# Supplementary Note: Sequential Redesign of a Nanobody Against an Autophagy-Related Protein

The target is a eukaryotic autophagy-related protein, and its sequence resembles the Atg8 family of small ubiquitin-like proteins. The binder is a nanobody, a single antibody domain that reaches its target mainly through three loops, CDR1, CDR2 and CDR3. Each round below applies one or more changes to the parent, meaning the best design so far. Effects are inferred by comparing the interface scores that a structure prediction model gives to parent and variant, so structures and outcomes alike are computed, not measured. Whether any of these designs binds in reality is unknown.

Target sequence: MARTSFKMEHDLEKRQSESARIRDKYPDRIPVIVEKAGKTDVPEIDKKKYLVPADLTVGQFVYVVRKRIKLSPEKAIFVFVKNTLPPTASLMSAIYEENKDEDGFLYMTYSGENTFGSA

Starting nanobody, the first parent: QVQLVESGGGLVQPGRSLRLSCAASGYTLKFALSAWYRQAPGKQRELVASINAVDETDYADSVKGRFTISRDNGKNTVYLQMNSLKPEDTAVYYCNVGDGEYWGQGTQVTVSS

A model of the two together, with the target as the first chain:
């Protein structure tokens, strides 16, 4: 059974309205959705929606995600955008502009494996 | 050199409010985890509230609904708004930034009749 995703919980019109509201109210932030990849052995995140400073790096945001899921120190986490690992030094704003969804959110998926979907 | 200057502590009656401030220099709070801890005499230091780089907050159960952590990136300052204060909130309050990396000197909060 697939777990309920943000897109399954909210129709497109609501997602578009919410991202637009966020961008209007917080113009220096980007709206990001973080979800667990399907069958990976890392904890489920209890909060999916983040308002991320535009000048935060990917690496800095991965640290936030790692702390939120309370991952054991010995376990690795990998955060993907459209099935690709973004460079950790990239700005979240650059990733957002290149990869935002039609609903105005940036979708990121985390996994315990460094290959999305396992080859 | 990193310096954290805490202020806003004092003696207040139960039910009143205080606002603690922690002004940072030499360290940019915008990208870091900041927190308030407190320590009452003879007790272990406990986390009260935290705020991270994405403005996600967390609170001890004993203060939820009464305390609010916030950060002003322009002033490089983190705050703790403390409402409906109780005698059990009496403690030295410490600012912590960088996920345990740097600590302030502490400011005394005393809630007493």
């Amino acid at each position: 059974m697939a777990r309920t995703s943000f897109k399954m919980e909210h129709d497109l019109e609501k997602r578009q309205s919410e991202s637009a509201r966020i961008r209007d109210k917080y113009p220096d932030r980007i709206p990001v959705i973080v979800e667990k990849a399907g069958k990976t052995d890392v904890p489920e995140i209890d909060k999916k929606k983040y308002l991320v400073p535009a000048d935060l790096t990917v690496g800095q945001f991965v640290y936030v995600v790692r702390k939120r899921i309370k991952l054991s120190p010995e376990k690795a986490i990998f955060v993907f955008v459209k099935n690709t690992l973004p460079p950790t030094a990239s700005l979240m704003s650059a990733i957002y502009e290149e990869n935002k969804d039609e609903d105005g959110f940036l979708y990121m998926t985390y996994s315990g494996e460094n290959t999305f979907g396992s080859a | 050199q990193v310096q954290l200057v805490e202020s806003g502590g004092g003696l207040v009656q139960p039910g009143r409010s205080l606002r603690l401030s922690c002004a940072a220099s030499g360290y940019t709070l915008k990208f870091a985890l900041s927190a308030w801890y407190r320590q009452a005499p003879g007790k272990q230091r406990e986390l009260v509230a935290s705020i991270n780089a994405v403005d996600e907050t967390d609170y001890a159960d004993s203060v939820k609904g009464r305390f609010t952590i916030s950060r002003d990136n322009g002033k490089n300052t983190v705050y703790l708004q403390m409402n409906s204060l109780k005698p059990e909130d009496t403690a030295v309050y410490y600012c912590n930034v960088g996920d345990g990396e740097y600590w302030g000197q502490g400011t005394q909060v005393t809630v007493s009749s």

Numbering runs sequentially along each chain and does not follow an antibody scheme.

The site on the target combines a greasy patch with a charged rim. Strand residues Tyr50, Leu51, Val52 and Pro53 lie alongside helix residues Phe61 and Val64, with Leu56 in a nearby loop. Around them are the basic residues Arg29, Lys47, Lys67 and Arg68, the acidic Asp55, and the polar Gln60 and Tyr63.

In the starting model, the binder's CDR1 contributes Lys30, which pairs with the target's Asp55, and Phe31, which lies against Asp55, Leu56 and Gln60. CDR2 contributes Val54 on the greasy patch, Asp55 in a salt bridge with the target's Arg29, and Glu56, which contacts Tyr50 and pairs with Lys47 and Arg68. CDR3 contributes Asp99, facing Tyr63 and Lys67. One framework residue, Arg71, sits near the target's Arg29 with the same charge. Both chains have an Asp55, so the text always says which is meant.

## 1. Round 1: D99Y

This change replaces the acidic Asp99 of CDR3 with a large aromatic residue. In the parent, Asp99 hydrogen-bonds to the target's Tyr63 and forms a salt bridge with its Lys67.

The variant ranks worse than the parent, which is kept. The model does not place Tyr99 reliably, so its new contacts cannot be read. A likely reason is the lost negative charge: tyrosine is neutral and cannot form a salt bridge with Lys67.

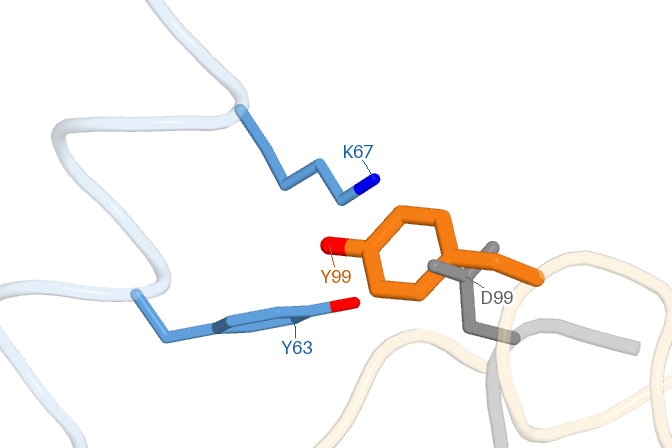
Close-up of D99Y, with the parent's side chain in gray, the new one in orange and the target's Tyr63 and Lys67 in blue. Only one of the repeated predictions is pictured each time, with dashes for its possible hydrogen bonds; the text follows the consensus of the predictions, so the two can differ.

## 2. Round 2: V54I

Val54 sits in CDR2 and touches the target's Tyr50, Val52 and Phe61. The change to isoleucine keeps the side chain hydrophobic and branched but makes it one carbon larger.

Predicted affinity is far higher, and V54I enters the parent. Ile54 keeps all three earlier contacts and adds Pro53 and Val64, while the unchanged Asp99 now also rests against Tyr63. The extra carbon probably covers more of the greasy patch without bringing in any polarity.

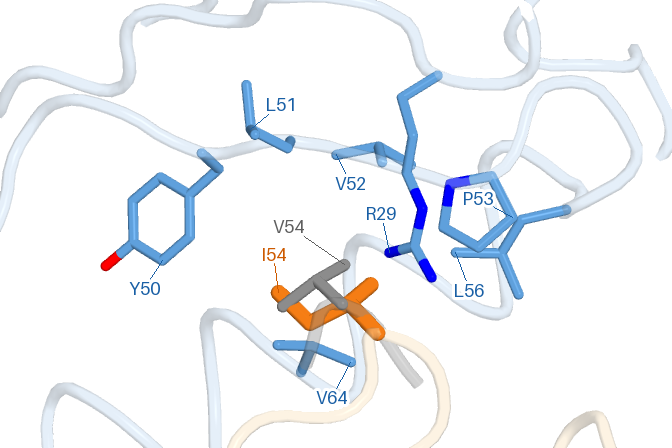
Close-up of V54I among the target's Tyr50, Val52, Pro53 and Val64.

## 3. Round 3: K30S/F31W/D55L

Three changes arrive together. In CDR1, Lys30, which pairs with the target's Asp55, becomes a short polar serine, and Phe31, which contacts Leu56 and Gln60, becomes the bulkier tryptophan. In CDR2, the binder's Asp55, salt-bridged to the target's Arg29, becomes an uncharged leucine.

By the score, the triple variant is far inferior, and the parent stands. None of the three new side chains has a dependable position in the model. The set removes two salt bridges at once, which may account for much of the drop, but the round cannot divide the blame among the three changes.

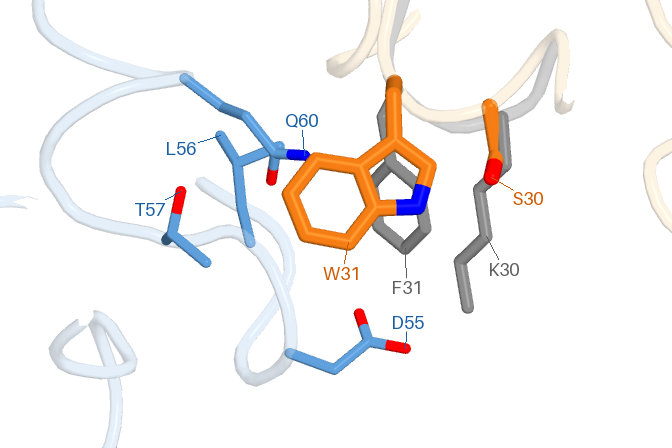
Close-up of F31W and K30S laid onto the parent's pose, near the target's Asp55, Leu56 and Gln60.

## 4. Round 4: F31Y/A53F/I54H

This round again combines changes in two loops. In CDR1, Phe31, in contact with Leu56 and Gln60, gains a hydroxyl group as tyrosine. In CDR2, the small Ala53, which only grazes Pro53, Leu56 and Val64, becomes a large phenylalanine, and Ile54, seated on Tyr50, Val52, Pro53, Phe61 and Val64, becomes histidine.

The combination ranks far worse, so the parent does not change. The model offers no trustworthy placement for any of the three. Putting a polar ring where Ile54 meets a greasy surface is a plausible contributor, though the added bulk at 53 or the hydroxyl at 31 could matter as well.

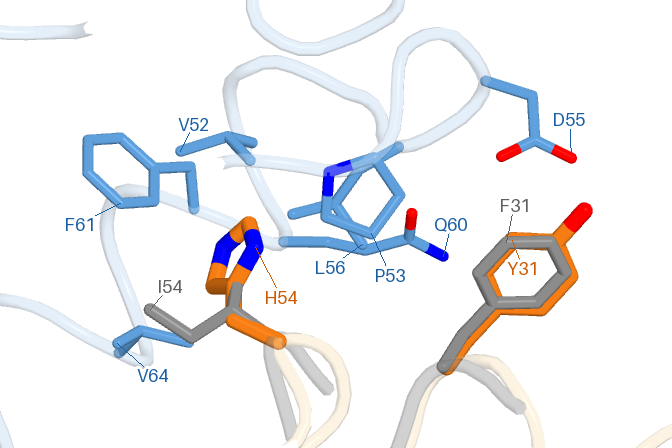
Close-up of I54H and F31Y laid onto the parent's pose, near the target's Val52, Leu56, Gln60, Phe61 and Val64.

## 5. Round 5: D55S

Here the binder's Asp55 in CDR2 is changed alone. It forms a salt bridge with the target's Arg29, and serine is shorter and carries no charge.

Predicted affinity is lower, and the parent is retained. Ser55 still reaches Arg29, now through a hydrogen bond. Contact with the arginine is therefore kept while the charge pairing is lost, which suggests that the negative charge itself is valuable here.

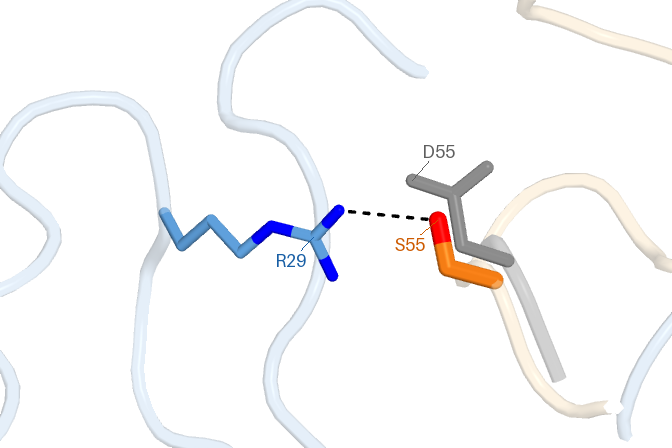
Close-up of D55S beside the target's Arg29.

## 6. Round 6: N52Y

Asn52 lies in CDR2 at the edge of the interface, where it makes only a marginal contact with the target's Val64. Tyrosine is much larger and aromatic.

The variant proves far inferior by the score, leaving the parent in place. Tyr52 has no reliably predicted position. Since asparagine contributes so little contact of its own, the harm more likely comes from what is added than from what is lost: a bulky ring may not fit in this part of the interface.

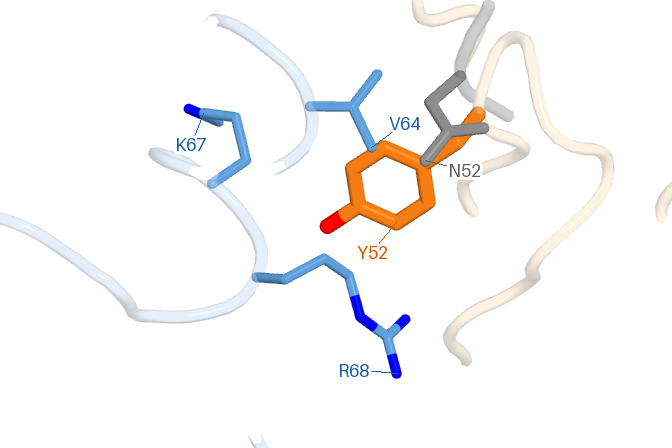
Close-up of N52Y near the target's Val64, Lys67 and Arg68.

## 7. Round 7: L33F

Leu33, in CDR1, has only a slight contact with the target's Lys67. Phenylalanine is also hydrophobic, but larger and aromatic.

The change ranks better, and L33F joins V54I in the parent. Phe33 now lies firmly against Lys67, and the neighboring Phe31 picks up a contact with Pro53. A flat ring can rest against the long carbon chain of a lysine, and the larger side chain probably gains its contact that way.

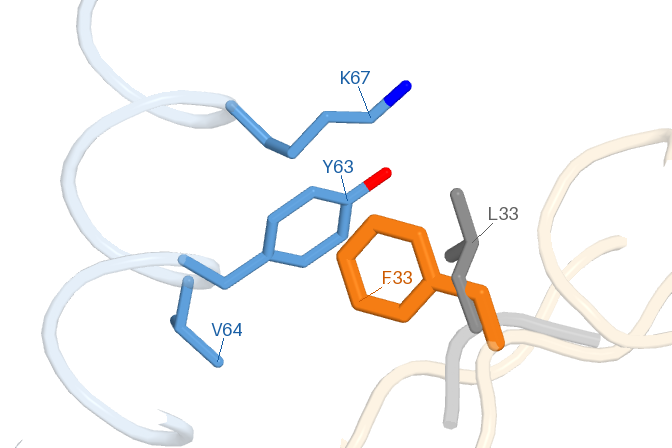
Close-up of L33F near the target's Tyr63, Val64 and Lys67.

## 8. Round 8: K30R

Lys30 of CDR1 holds a salt bridge with the target's Asp55. Arginine keeps the positive charge on a differently shaped side chain.

The two designs are essentially level by the score, so the parent carries on with Lys30. Arg30 forms the same salt bridge. The likely reading is that this spot needs a positive charge and is indifferent to which of the two residues supplies it.

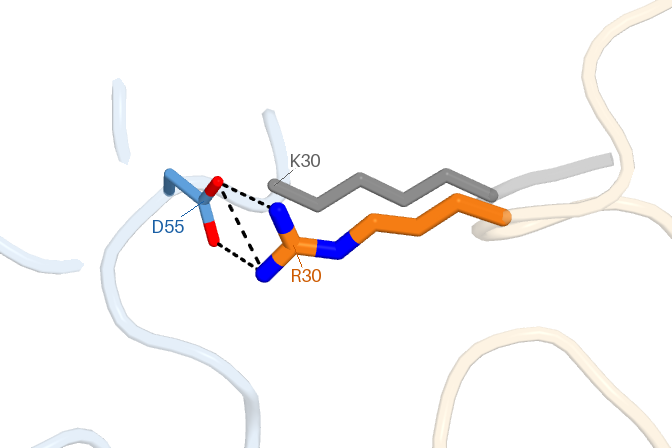
Close-up of K30R facing the target's Asp55.

## 9. Round 9: F31L

Phe31 of CDR1 now touches four target residues: Pro53, Asp55, Leu56 and Gln60. Leucine remains hydrophobic but is smaller and has no ring.

Predicted affinity falls a long way, and the parent is unchanged. Leu31 keeps Pro53, Asp55 and Leu56 but loses Gln60, and Phe33 no longer rests on Lys67. Hydrophobic character alone therefore seems insufficient; the breadth of the aromatic ring probably matters too.

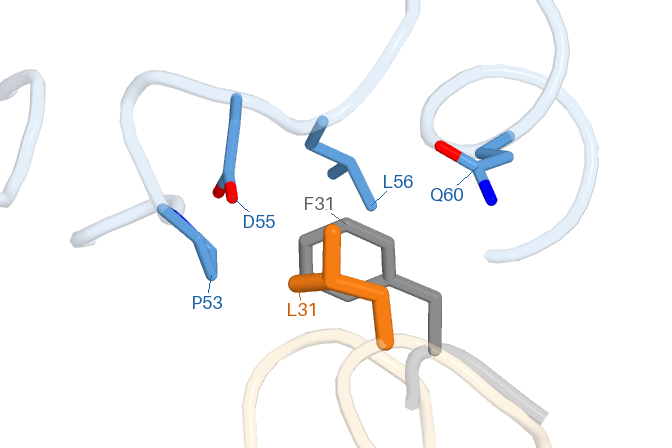
Close-up of F31L near the target's Pro53, Asp55, Leu56 and Gln60.

## 10. Round 10: T57P

Thr57 sits in CDR2 but has no lasting contact with the target. Proline removes its hydroxyl group and makes the backbone more rigid.

The outcome is a tie, and the parent keeps Thr57. Pro57 makes no lasting contact either. With nothing touching the target before or after, a neutral result is unsurprising.

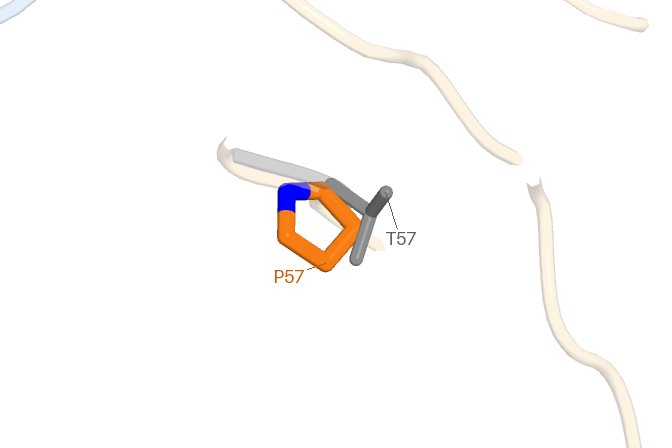
Close-up of T57P, with no target residue close enough to be drawn.

## 11. Round 11: F31M

Phe31 is changed once more, from the same four contacts with Pro53, Asp55, Leu56 and Gln60. Methionine is hydrophobic, long and flexible, but not aromatic.

The variant is far inferior by the score, and the parent remains. Met31 retains only Asp55 of the four contacts, and Phe33 again loses Lys67. As with leucine, a greasy side chain without a ring appears to be a poor substitute.

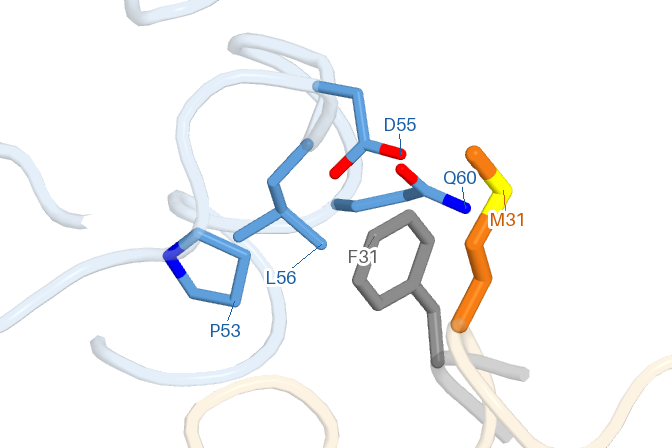
Close-up of F31M near the target's Pro53, Asp55, Leu56 and Gln60.

## 12. Round 12: K30R/A32V/T57P

Two changes already seen singly, K30R and T57P, are joined by a new one, A32V. Lys30 pairs with the target's Asp55, while Ala32 in CDR1 and Thr57 in CDR2 have no lasting contact with the target. Valine is a slightly larger hydrophobic residue than alanine.

Together they rank better, and all three enter the parent. Arg30 preserves the salt bridge, and neither Val32 nor Pro57 gains a lasting contact, so the contacts do not explain the improvement. K30R and T57P are each neutral alone on this same parent, which points toward A32V or a joint effect. A32V is never tested by itself, so the question stays open.

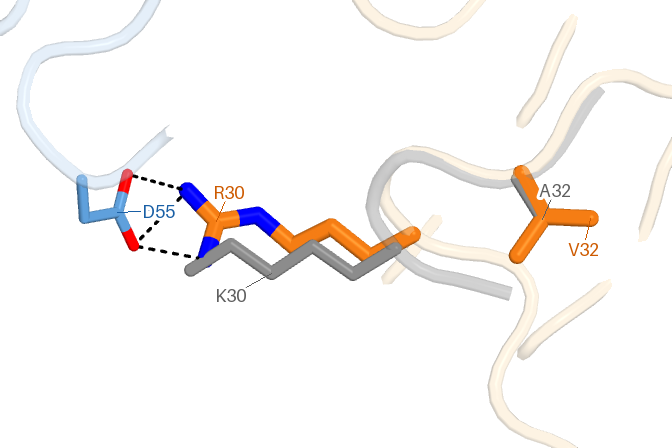
Close-up of K30R and A32V near the target's Asp55.

## 13. Round 13: F33Y/E56F/D99I

One change falls in each loop. In CDR1, Phe33, resting on Lys67, becomes tyrosine. In CDR2, Glu56, which pairs with Lys47 and Arg68 and touches Tyr50, becomes phenylalanine. In CDR3, Asp99, bonded to Tyr63 and salt-bridged to Lys67, becomes isoleucine.

The triple variant ranks far worse, and the parent holds. The model settles on no clear position for the new side chains. Two acidic residues facing a basic rim are lost together, a probable source of the damage, although the share of each change is unknown.

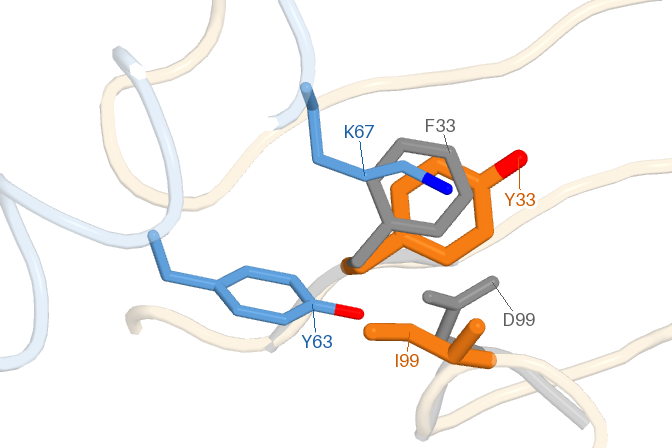
Close-up of D99I and F33Y laid onto the parent's pose, near the target's Tyr63 and Lys67.

## 14. Round 14: I54K

Ile54 of CDR2 rests on Tyr50, Val52, Pro53 and Val64, and its backbone hydrogen-bonds to the target's Arg29. Lysine puts a positive charge at the end of a long chain.

Predicted affinity is far lower, so the parent keeps Ile54. Lys54 has no well-defined placement. Burying a charge against a greasy surface is costly, and that is the likely problem.

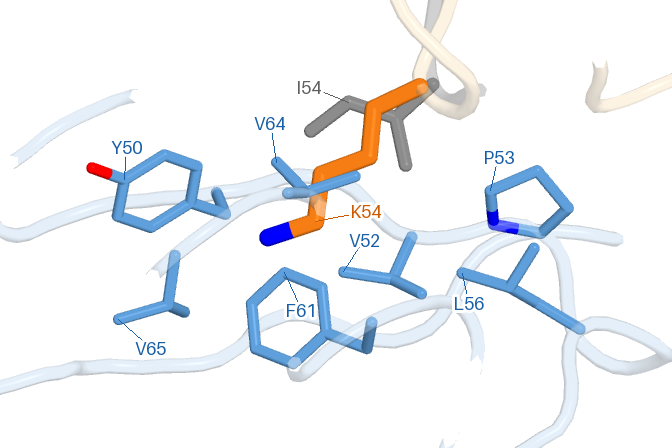
Close-up of I54K laid onto the parent's pose, near the target's Tyr50, Val52, Pro53, Phe61 and Val64.

## 15. Round 15: I54D

The same Ile54, with the same contacts, is now changed to aspartate, which is shorter and negatively charged.

This variant too is far inferior by the score, and the parent persists. Asp54 cannot be placed with any assurance. Because lysine and aspartate carry opposite charges and both fare badly, the sign of the charge is probably not the issue; the patch seems to require a hydrophobic side chain.

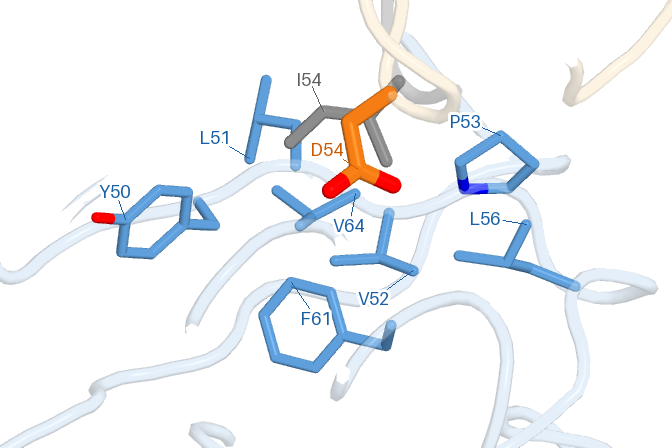
Close-up of I54D laid onto the parent's pose, near the target's Tyr50, Val52, Pro53, Phe61 and Val64.

## 16. Round 16: R30A

Arg30 of CDR1 forms the salt bridge with the target's Asp55. Alanine cuts the side chain back to a single carbon and removes the charge.

The change ranks far worse, and the parent is kept. Ala30 has no confidently modelled position, and it has no charge with which to pair. Alongside the even exchange of lysine for arginine, this suggests that the positive charge is what counts.

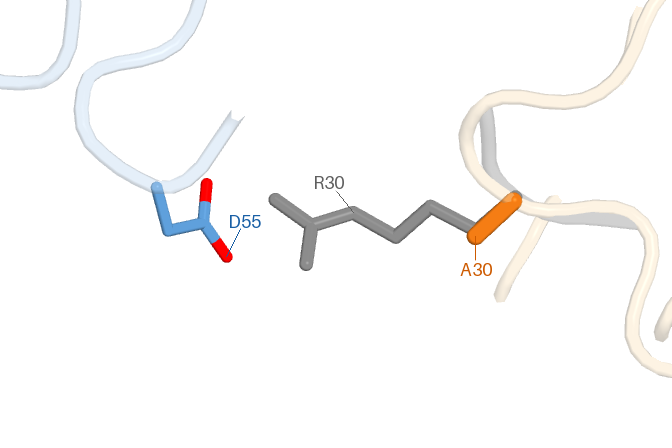
Close-up of R30A laid onto the parent's pose, near the target's Asp55.

## The final design

The overall best design is the parent that emerges from round 12. It differs from the start by K30R, A32V, L33F, V54I and T57P, and its predicted affinity is far higher than that of the starting nanobody. Confidence in its modelled interface is moderate.

Final nanobody: QVQLVESGGGLVQPGRSLRLSCAASGYTLRFVFSAWYRQAPGKQRELVASINAIDEPDYADSVKGRFTISRDNGKNTVYLQMNSLKPEDTAVYYCNVGDGEYWGQGTQVTVSS

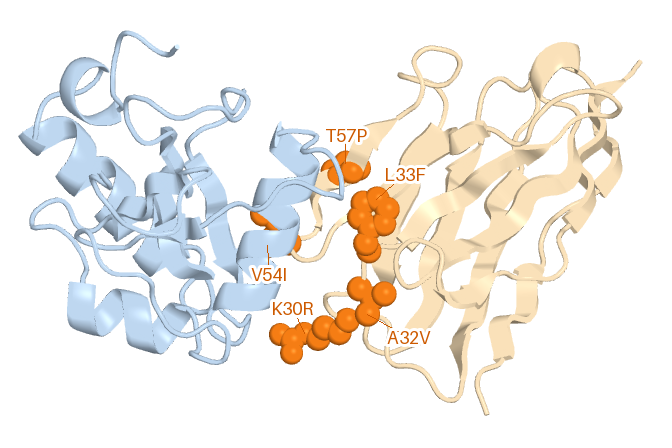
The whole final complex, with the target in pale blue, the binder in pale orange and the side chains that differ from the start as orange spheres.

## What this target wants from a binder

The predictions favor a hydrophobic anchor framed by matched charges. At the center is binder position 54, which faces Tyr50, Val52, Pro53 and Val64. Isoleucine outranks valine there, and either charge is strongly disfavored; histidine also appears in a failing combination, though not alone. Position 31 favors phenylalanine, since leucine and methionine each cost a great deal. Tyrosine and tryptophan are tried there only alongside other changes, so their own effects remain uncertain.

The charges should oppose those of the target. Position 30 favors lysine or arginine against the target's Asp55. Position 55 favors aspartate against Arg29, with serine a weaker replacement. Position 99 favors aspartate near Tyr63 and Lys67, and tyrosine is worse. Glutamate at 56 appears well matched to Lys47 and Arg68, but it is changed only in a group, so its individual worth is inferred from its contacts.

Around this core, phenylalanine at 33 is favored over leucine for its contact with Lys67, while tyrosine at 52 is best avoided. Proline at 57 is tolerated, and valine at 32 is promising but unproven alone. In short, the predictions favor filling the greasy patch with a well-sized hydrophobic side chain, keeping the aromatic ring at 31, and preserving the salt bridges around them.